Student: What surface does this nanobody cover?

Tutor: A patch on an aminotransferase class I/classII large domain-containing protein from an Anaerolineae bacterium, made of two helices and a neighbouring loop. The structures and outcomes are all computed, so experiments might tell a different story.

Student: Here are the sequences, numbered sequentially along each chain, without antibody numbering.

Target: MEAATTALTADQTWLIDRNDTYRQRRDVVIAALHSLGLDARVPRGSLYVWSPIPAGRSSVEFANQMLEEAQVSLTPGTVFGPSGEGYVRISLTAPIQRIELAMQRLIAFLQTSEGKAI

Starting nanobody: QVQLVESGGGLVQAGGSLRLSCAASGYTFDDIIMGWFRQAPGKEREGVAAMLPSTGFALYADSVKGRFTISRDKGKNTVYLQMDSLKPEDTATYYCAALRLEDDDPGARHWGQGTQVTVSS

Computed backbone of the complex, before any changes:
């Protein structure tokens, strides 16, 4: 399988929003964040979900901890500038089964004492 | 107006079972996420289970995985939480919550009033 190299534009936003595959992936992510009490905005026409992180943590520290401890790769919001602090970005470009597994690992980690305390 | 009504709580011995129900009104059936949260005295509210009623995809807290099952009545806007092998640490007020997927507002989560579950040793 070859990766798509085409950058998405604003004109493609409505096509992504109507794509059942990306909506199903999005809905899995939003369900997981909802179960954690994290109030992520439901995106429209996006390949990404932006989520707040638990209070009192930096985005870089949280993203690194999730990779190391839960094998979940998240993009820290500060990659996109200082206003991104307090958030992480979750990609919807993986197959649904990988997203489901990643979300189960995220939930499992955030319910340990290490996931709750930083 | 969106309303959630929980039922099925009560007192049960450790090892026993309970089934909670959450009836939702005011929602379009296929556009919601339903979930259960619980809060014990002196503790933070925590997520227990969530599902996408449209696909049946379900998520569970590790502490309840294998013992609790979230499910849905296909003919109604009702979700259930079957709780088996109950332990005293499952004692809490259990809340149903719903999020409309068409809402952009992350604070638009709707909550029921809660139902008490007490597990005696």
């Amino acid at each position: 399988m070859e990766a798509a190299t085409t950058a998405l534009t604003a004109d493609q936003t409505w096509l992504i929003d109507r794509n059942d595959t990306y909506r199903q992936r999005r809905d899995v992510v939003i369900a997981a964040l909802h179960s954690l009490g994290l109030d992520a905005r439901v995106p429209r026409g996006s390949l990404y979900v932006w989520s707040p992180i638990p209070a009192g943590r930096s985005s870089v520290e949280f993203a690194n901890q999730m990779l190391e401890e839960a094998q979940v790769s998240l993009t820290p919001g500060t990659v996109f500038g200082p206003s991104g602090e307090g958030y992480v970005r979750i990609s919807l470009t993986a197959p649904i089964q990988r997203i489901e597994l990643a979300m189960q690992r995220l939930i499992a980690f955030l319910q340990t004492s290490e996931g709750k305390a930083i | 107006q969106v309303q959630l009504v929980e039922s099925g709580g009560g007192l049960v011995q450790a090892g026993g079972s309970l089934r909670l129900s959450c009836a939702a009104s005011g929602y379009t059936f296929d556009d919601i996420i339903m979930g259960w949260f619980r809060q014990a005295p002196g503790k933070e509210r925590e997520g227990v289970a969530a599902m996408l009623p449209s696909t049946g995809f379900a998520l569970y807290a590790d502490s309840v995985k294998g013992r609790f099952t979230i499910s849905r009545d296909k003919g109604k806007n009702t979700v259930y939480l079957q709780m088996d092998s109950l332990k005293p640490e499952d004692t809490a007020t259990y809340y149903c919550a719903a999020l409309r997927l068409e809402d952009d507002d992350p604070g638009a989560r709707h909550w029921g009033q809660g139902t008490q579950v007490t597990v005696s040793s």

What does Gly107→Ala do in the nanobody's CDR3?

Tutor: It is predicted to be severely damaging. Gly107 has no lasting contact with the target, yet with alanine no reliable binding arrangement emerges. The contacts don't explain this, and the starting sequence remains the working design.

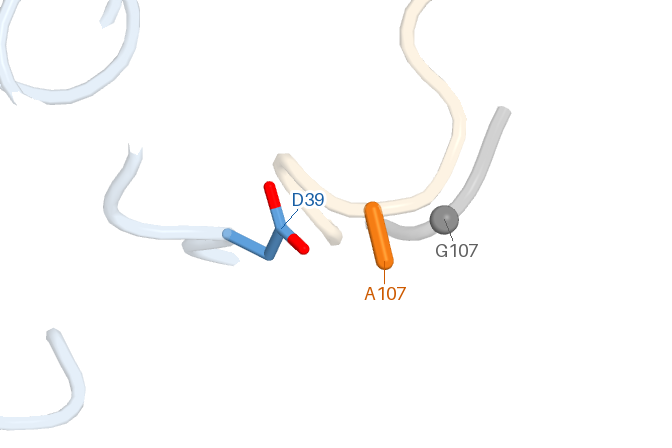
Gly107→Ala is overlaid on the earlier pose near target Asp39, with the old residue gray, the new one orange and target residues blue. Each close-up shows one of several predicted models, with close polar atoms joined by dashes; a bond that most other predictions lack is treated as absent in the text.

Student: What about Ala98→Val/Asp104→Gln, both in CDR3?

Tutor: The pair is predicted to be tolerated, with no clear gain, so it isn't kept. Position 98 loses a faint contact with target His34. Gln104 still rests against target Arg44 but cannot make aspartate's salt bridge, which suggests that bridge is dispensable here.

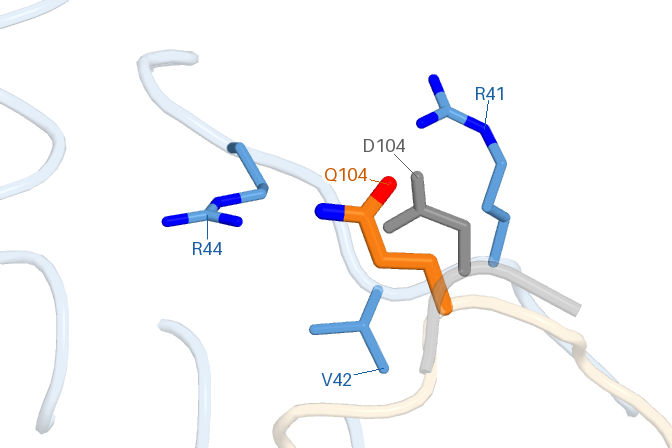
Asp104→Gln is shown with target Arg41, Val42 and Arg44.

Student: And Ile33→Val/Gly107→Ala?

Tutor: This variant is predicted to be advantageous and becomes the working design. In CDR1, Ile33 touches target Ile30, Ala31 and His34, while the smaller valine keeps only Ala31. Binder Leu101 now reaches Ile30, and Ala107 grazes target Asp39. Since Ala107 alone fares badly, valine seems to make the difference in this pairing, perhaps by leaving CDR3 more room.

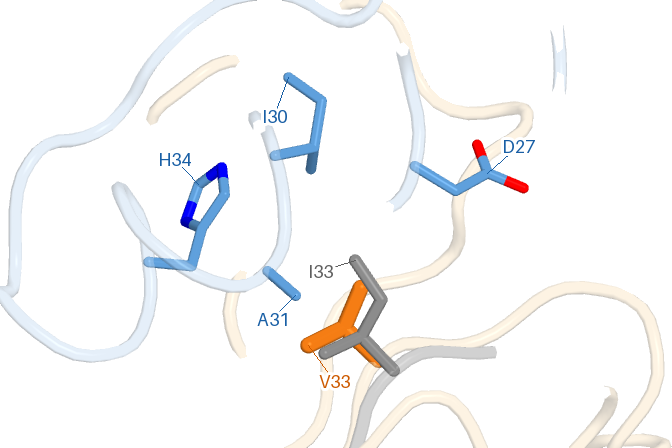
Ile33→Val is shown with target Ile30, Ala31 and His34.

Student: How does Leu99→Lys fare in CDR3?

Tutor: It is predicted to be advantageous, and it is carried forward. Leucine lies against target His34, whereas lysine reaches Ile30, probably using the hydrocarbon stretch of its long side chain. The target loop also gains contacts: binder Pro106 meets Ala40, and binder Arg109 hydrogen-bonds to the backbone of Leu38.

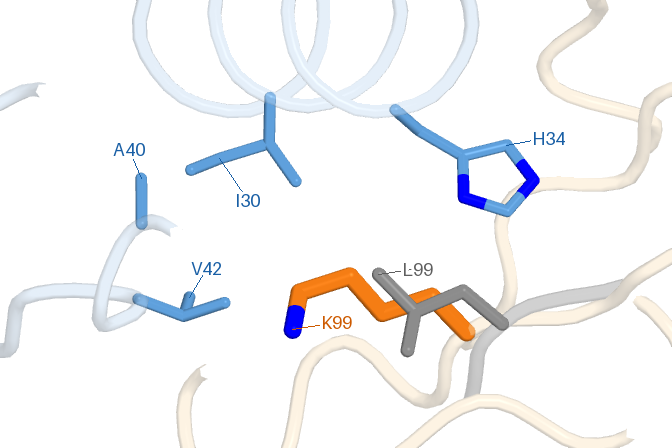
Leu99→Lys is shown with target Ile30, His34, Ala40 and Val42.

Student: What happens next door with Arg100→Asp?

Tutor: The charge reversal is predicted to be advantageous and joins the working design. Both residues only skim target Val42, so the contacts leave the gain unexplained.

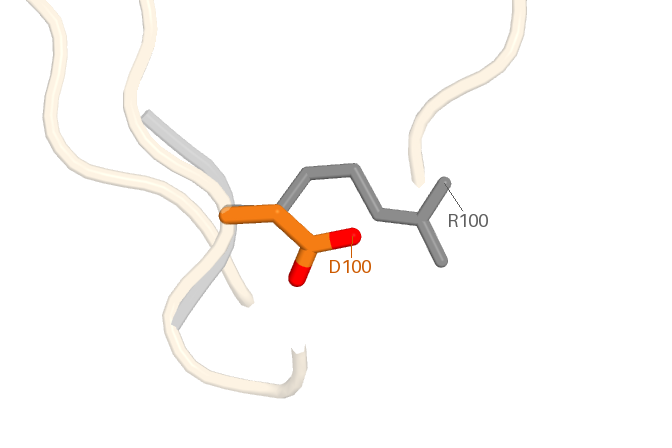
Arg100→Asp is shown, with no target residue close enough to draw.

Student: And Ala50→Met/Ala108→Ser?

Tutor: Together they are predicted to be advantageous, and both stay. In CDR2, Met50 meets target Ser35 as alanine does, with a larger, flexible side chain. Position 108 in CDR3 has no stable target contact either way, and binder Ala97 loses a backbone hydrogen bond to target His34. Neither mutation can be credited separately.

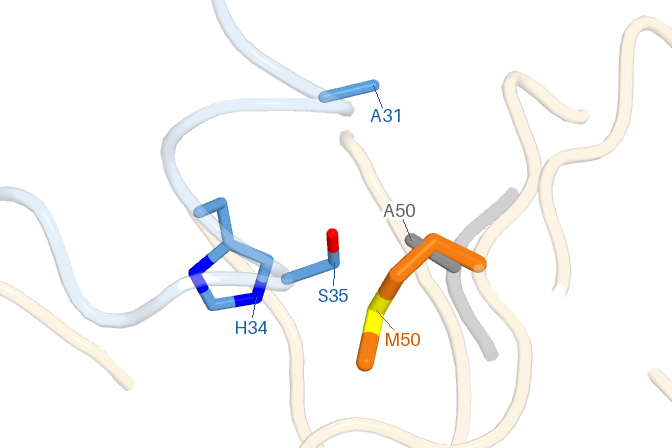
Ala50→Met is shown with target Ala31, His34 and Ser35.

Student: What does Arg109→Ala do in CDR3?

Tutor: It is predicted to be heavily damaging and is dropped. Arginine lies against target His34, hydrogen-bonds to it and forms a salt bridge with Asp39. Alanine, short and uncharged, retains only a slight touch on His34.

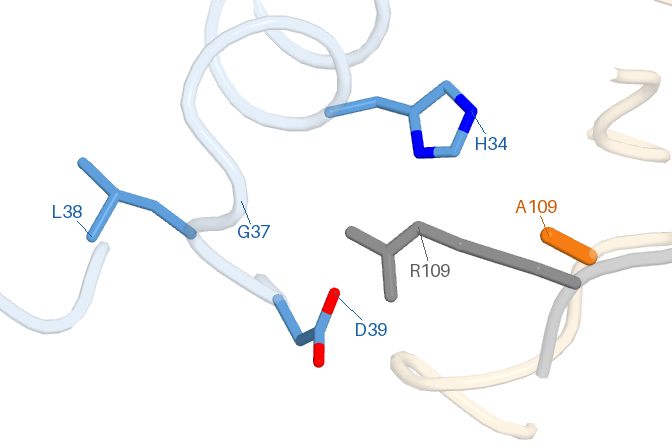
Arg109→Ala is shown with target His34, Gly37, Leu38 and Asp39.

Student: And Arg109→Lys?

Tutor: Lysine is predicted to be tolerated, about level with arginine, which stays. It loses the hydrogen bond but still lies along target His34 and pairs with Asp39. Taken with alanine, this suggests that length and positive charge matter more than that bond.

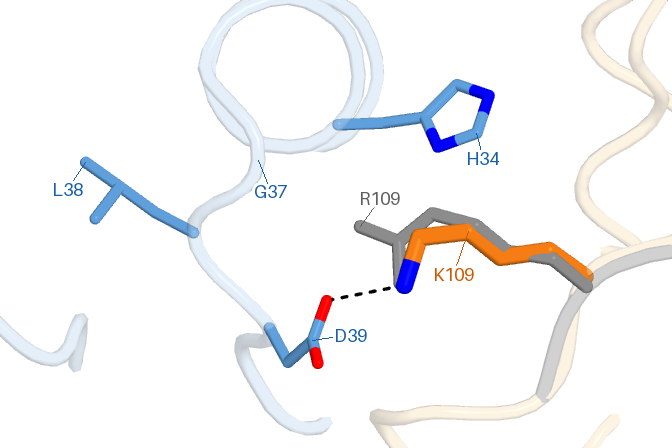
Arg109→Lys is shown with target His34, Gly37, Leu38 and Asp39.

Student: How about Leu59→Pro in CDR2?

Tutor: That mutation is predicted to be damaging, so leucine remains. Leu59 spans both target helices, touching Ala31 and Ala32 on one and Gln104 and Ile107 on the other. Proline keeps only Ile107, probably because its compact ring cannot cover the same ground.

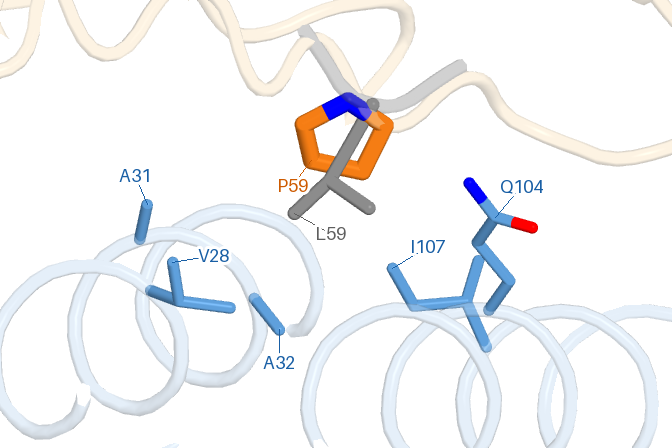
Leu59→Pro is shown with target Ala31, Ala32, Gln104 and Ile107.

Student: What comes of Glu102→Gln in CDR3?

Tutor: The change is predicted to be neutral and isn't adopted. Glutamate has a salt bridge with target Arg23 and a backbone hydrogen bond to Arg44, while glutamine merely brushes Arg44. Binder Asp31 also loses its bridge to Arg23. These charge pairs seem to add little, perhaps because water competes for them.

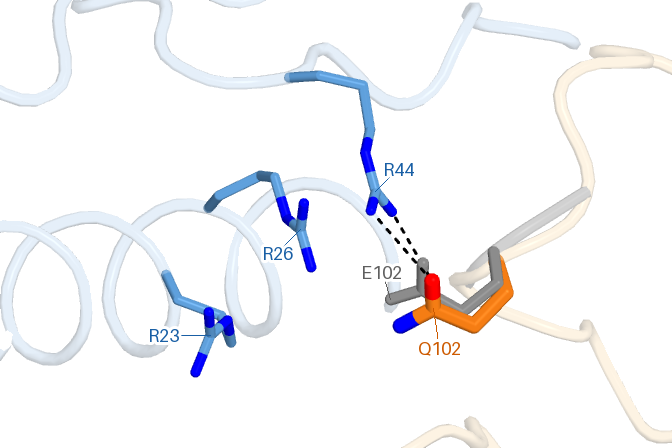
Glu102→Gln is shown with target Arg23, Arg26 and Arg44.

Student: And Lys99→Asp/Leu101→Gly?

Tutor: The combination is predicted to be severely damaging and is discarded. In the working design, Lys99 covers target Ile30 and His34, and Leu101 covers Asp27 and Ile30. The variant has no dependable docked structure. Stripping hydrocarbon from around Ile30 is a plausible cause, though the two effects can't be separated.

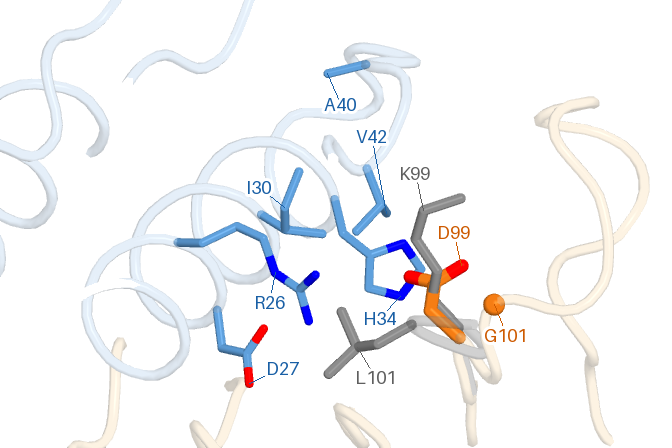
Lys99→Asp/Leu101→Gly is overlaid on the earlier pose near target Asp27, Ile30 and His34.

Student: What about Lys99→Thr?

Tutor: Threonine is predicted to be very damaging, so lysine stays. It loses target Ile30 and hardly reaches His34, while binder Val33 and Phe37 also lose His34. Since leucine serves here and lysine does better, reach appears to matter.

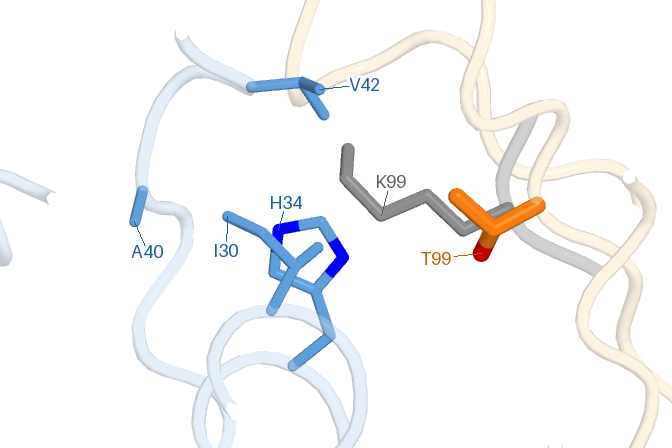
Lys99→Thr is shown with target Ile30, His34, Ala40 and Val42.

Student: How does Leu101→Ile compare?

Tutor: It is predicted to be strongly damaging and isn't kept. Isoleucine still touches target Asp27 but trades Ile30 for Val42. The two side chains are equal in size, so branching nearer the backbone probably spoils the fit.

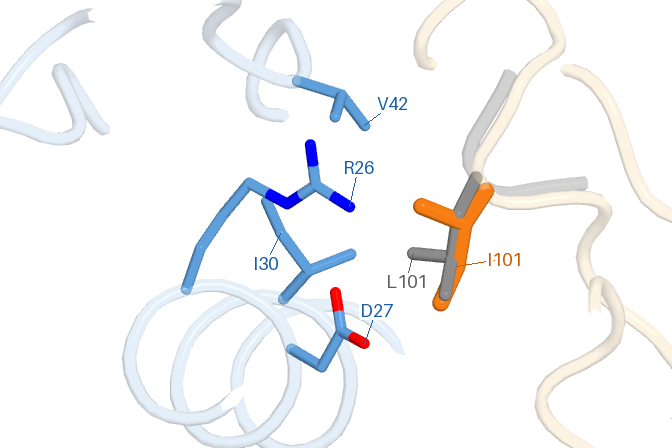
Leu101→Ile is shown with target Asp27, Ile30 and Val42.

Student: And Leu52→Glu/Ala107→Val?

Tutor: This pair is predicted to be severely damaging and is set aside. Leu52 in CDR2 sits on target Asp27, Val28 and Ala31, and Ala107 just grazes Asp39. The variant yields no trustworthy placement. Glutamate might be repelled by Asp27, or valine might crowd CDR3, but neither is isolated.

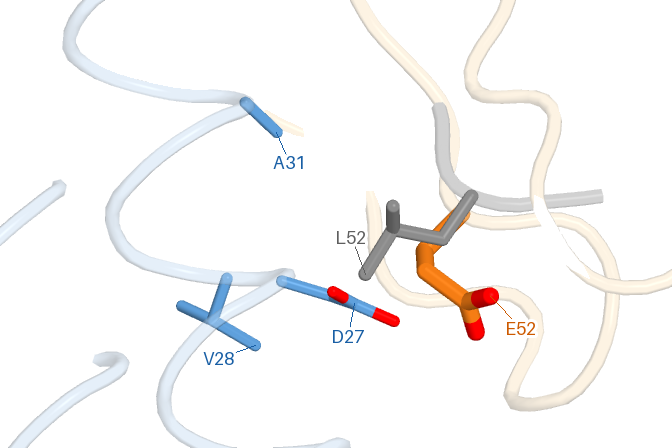
Leu52→Glu is overlaid on the earlier pose near target Asp27, Val28 and Ala31.

Student: What does Pro106→Ile do in CDR3?

Tutor: A large loss: it is predicted to be damaging, and proline is retained. Proline nestles against target Asp39, Ala40 and Arg41, whereas isoleucine misses Ala40. The ring may also hold CDR3 in a shape that suits this loop.

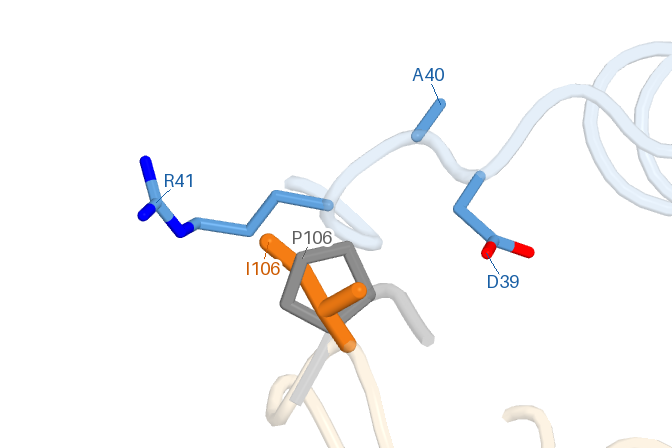
Pro106→Ile is shown with target Asp39, Ala40 and Arg41.

Student: How about Phe57→Leu/Leu59→Arg in CDR2?

Tutor: These together are predicted to be severely damaging, and neither is kept. Phe57 lies on target Val28 and Glu100, beside Leu59's bridge between the helices. With both replaced, no credible complex forms in the prediction. Losing the aromatic ring, putting a charge on a largely nonpolar patch, or both could be responsible.

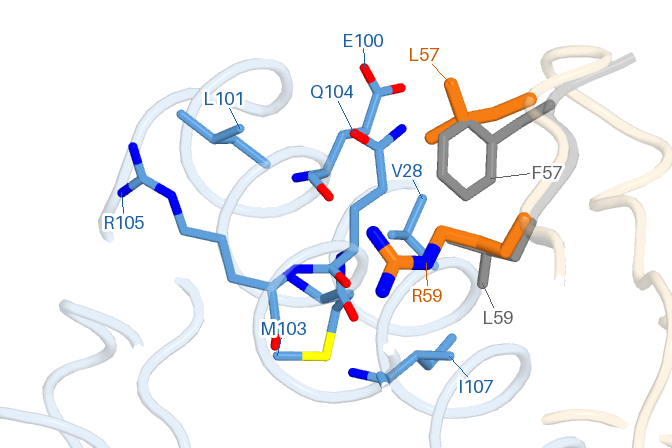
Phe57→Leu/Leu59→Arg is overlaid on the earlier pose near target Val28, Glu100, Gln104 and Ile107.

Student: And Leu101→Asn?

Tutor: Asparagine is predicted to be damaging, though less so than isoleucine, and leucine stays. It hydrogen-bonds to the target backbone at Asp27 and Ala31 but gives up Ile30. The nanobody shifts, bringing its Asp31 near the like-charged target Asp27. The new bonds apparently don't repay the lost nonpolar fit.

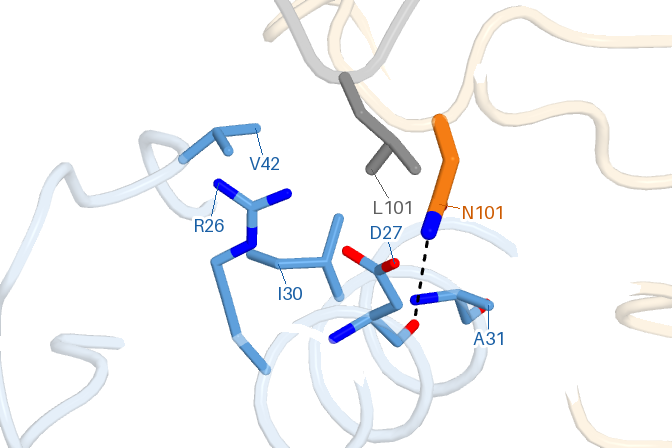
Leu101→Asn is shown with target Asp27, Ile30 and Ala31.

Student: Which design comes out best overall?

Tutor: The one carrying Ile33→Val/Ala50→Met/Leu99→Lys/Arg100→Asp/Gly107→Ala/Ala108→Ser. It is predicted to be far better than the start, with a confidently modelled interface.

Its sequence is: QVQLVESGGGLVQAGGSLRLSCAASGYTFDDIVMGWFRQAPGKEREGVAMMLPSTGFALYADSVKGRFTISRDKGKNTVYLQMDSLKPEDTATYYCAAKDLEDDDPASRHWGQGTQVTVSS

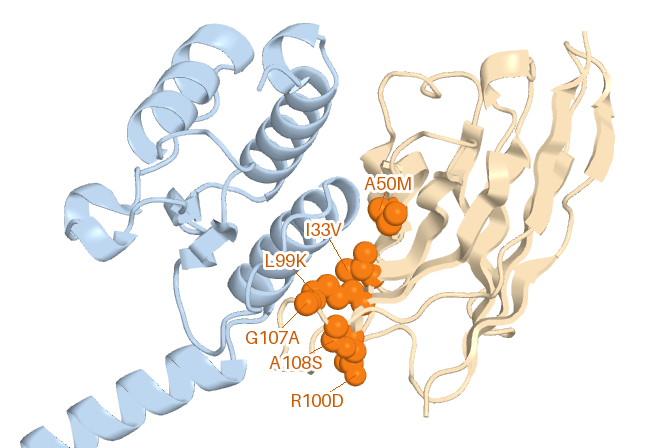
The whole final complex has the target in pale blue, the binder in pale orange and the changed side chains as orange spheres.

Student: So what does this target want from a binder?

Tutor: The predictions favor close hydrocarbon cover of its helices. Around target Ile30 and His34, that means a long side chain at binder position 99, preferably lysine, and leucine at 101, with Val33 and framework Phe37 alongside. Leu59 spans the two helices, and Leu52 and Phe57 cover Val28, though those two are only changed in pairs. At the target loop, the predictions favor proline at binder position 106 and arginine or lysine at 109, facing Asp39.

The binder's acidic residues at 102 and 104 look negotiable. The things to avoid are short side chains at 99 or 109, proline at 59, isoleucine at 106, and replacements at 101 that give up target Ile30, even for new hydrogen bonds.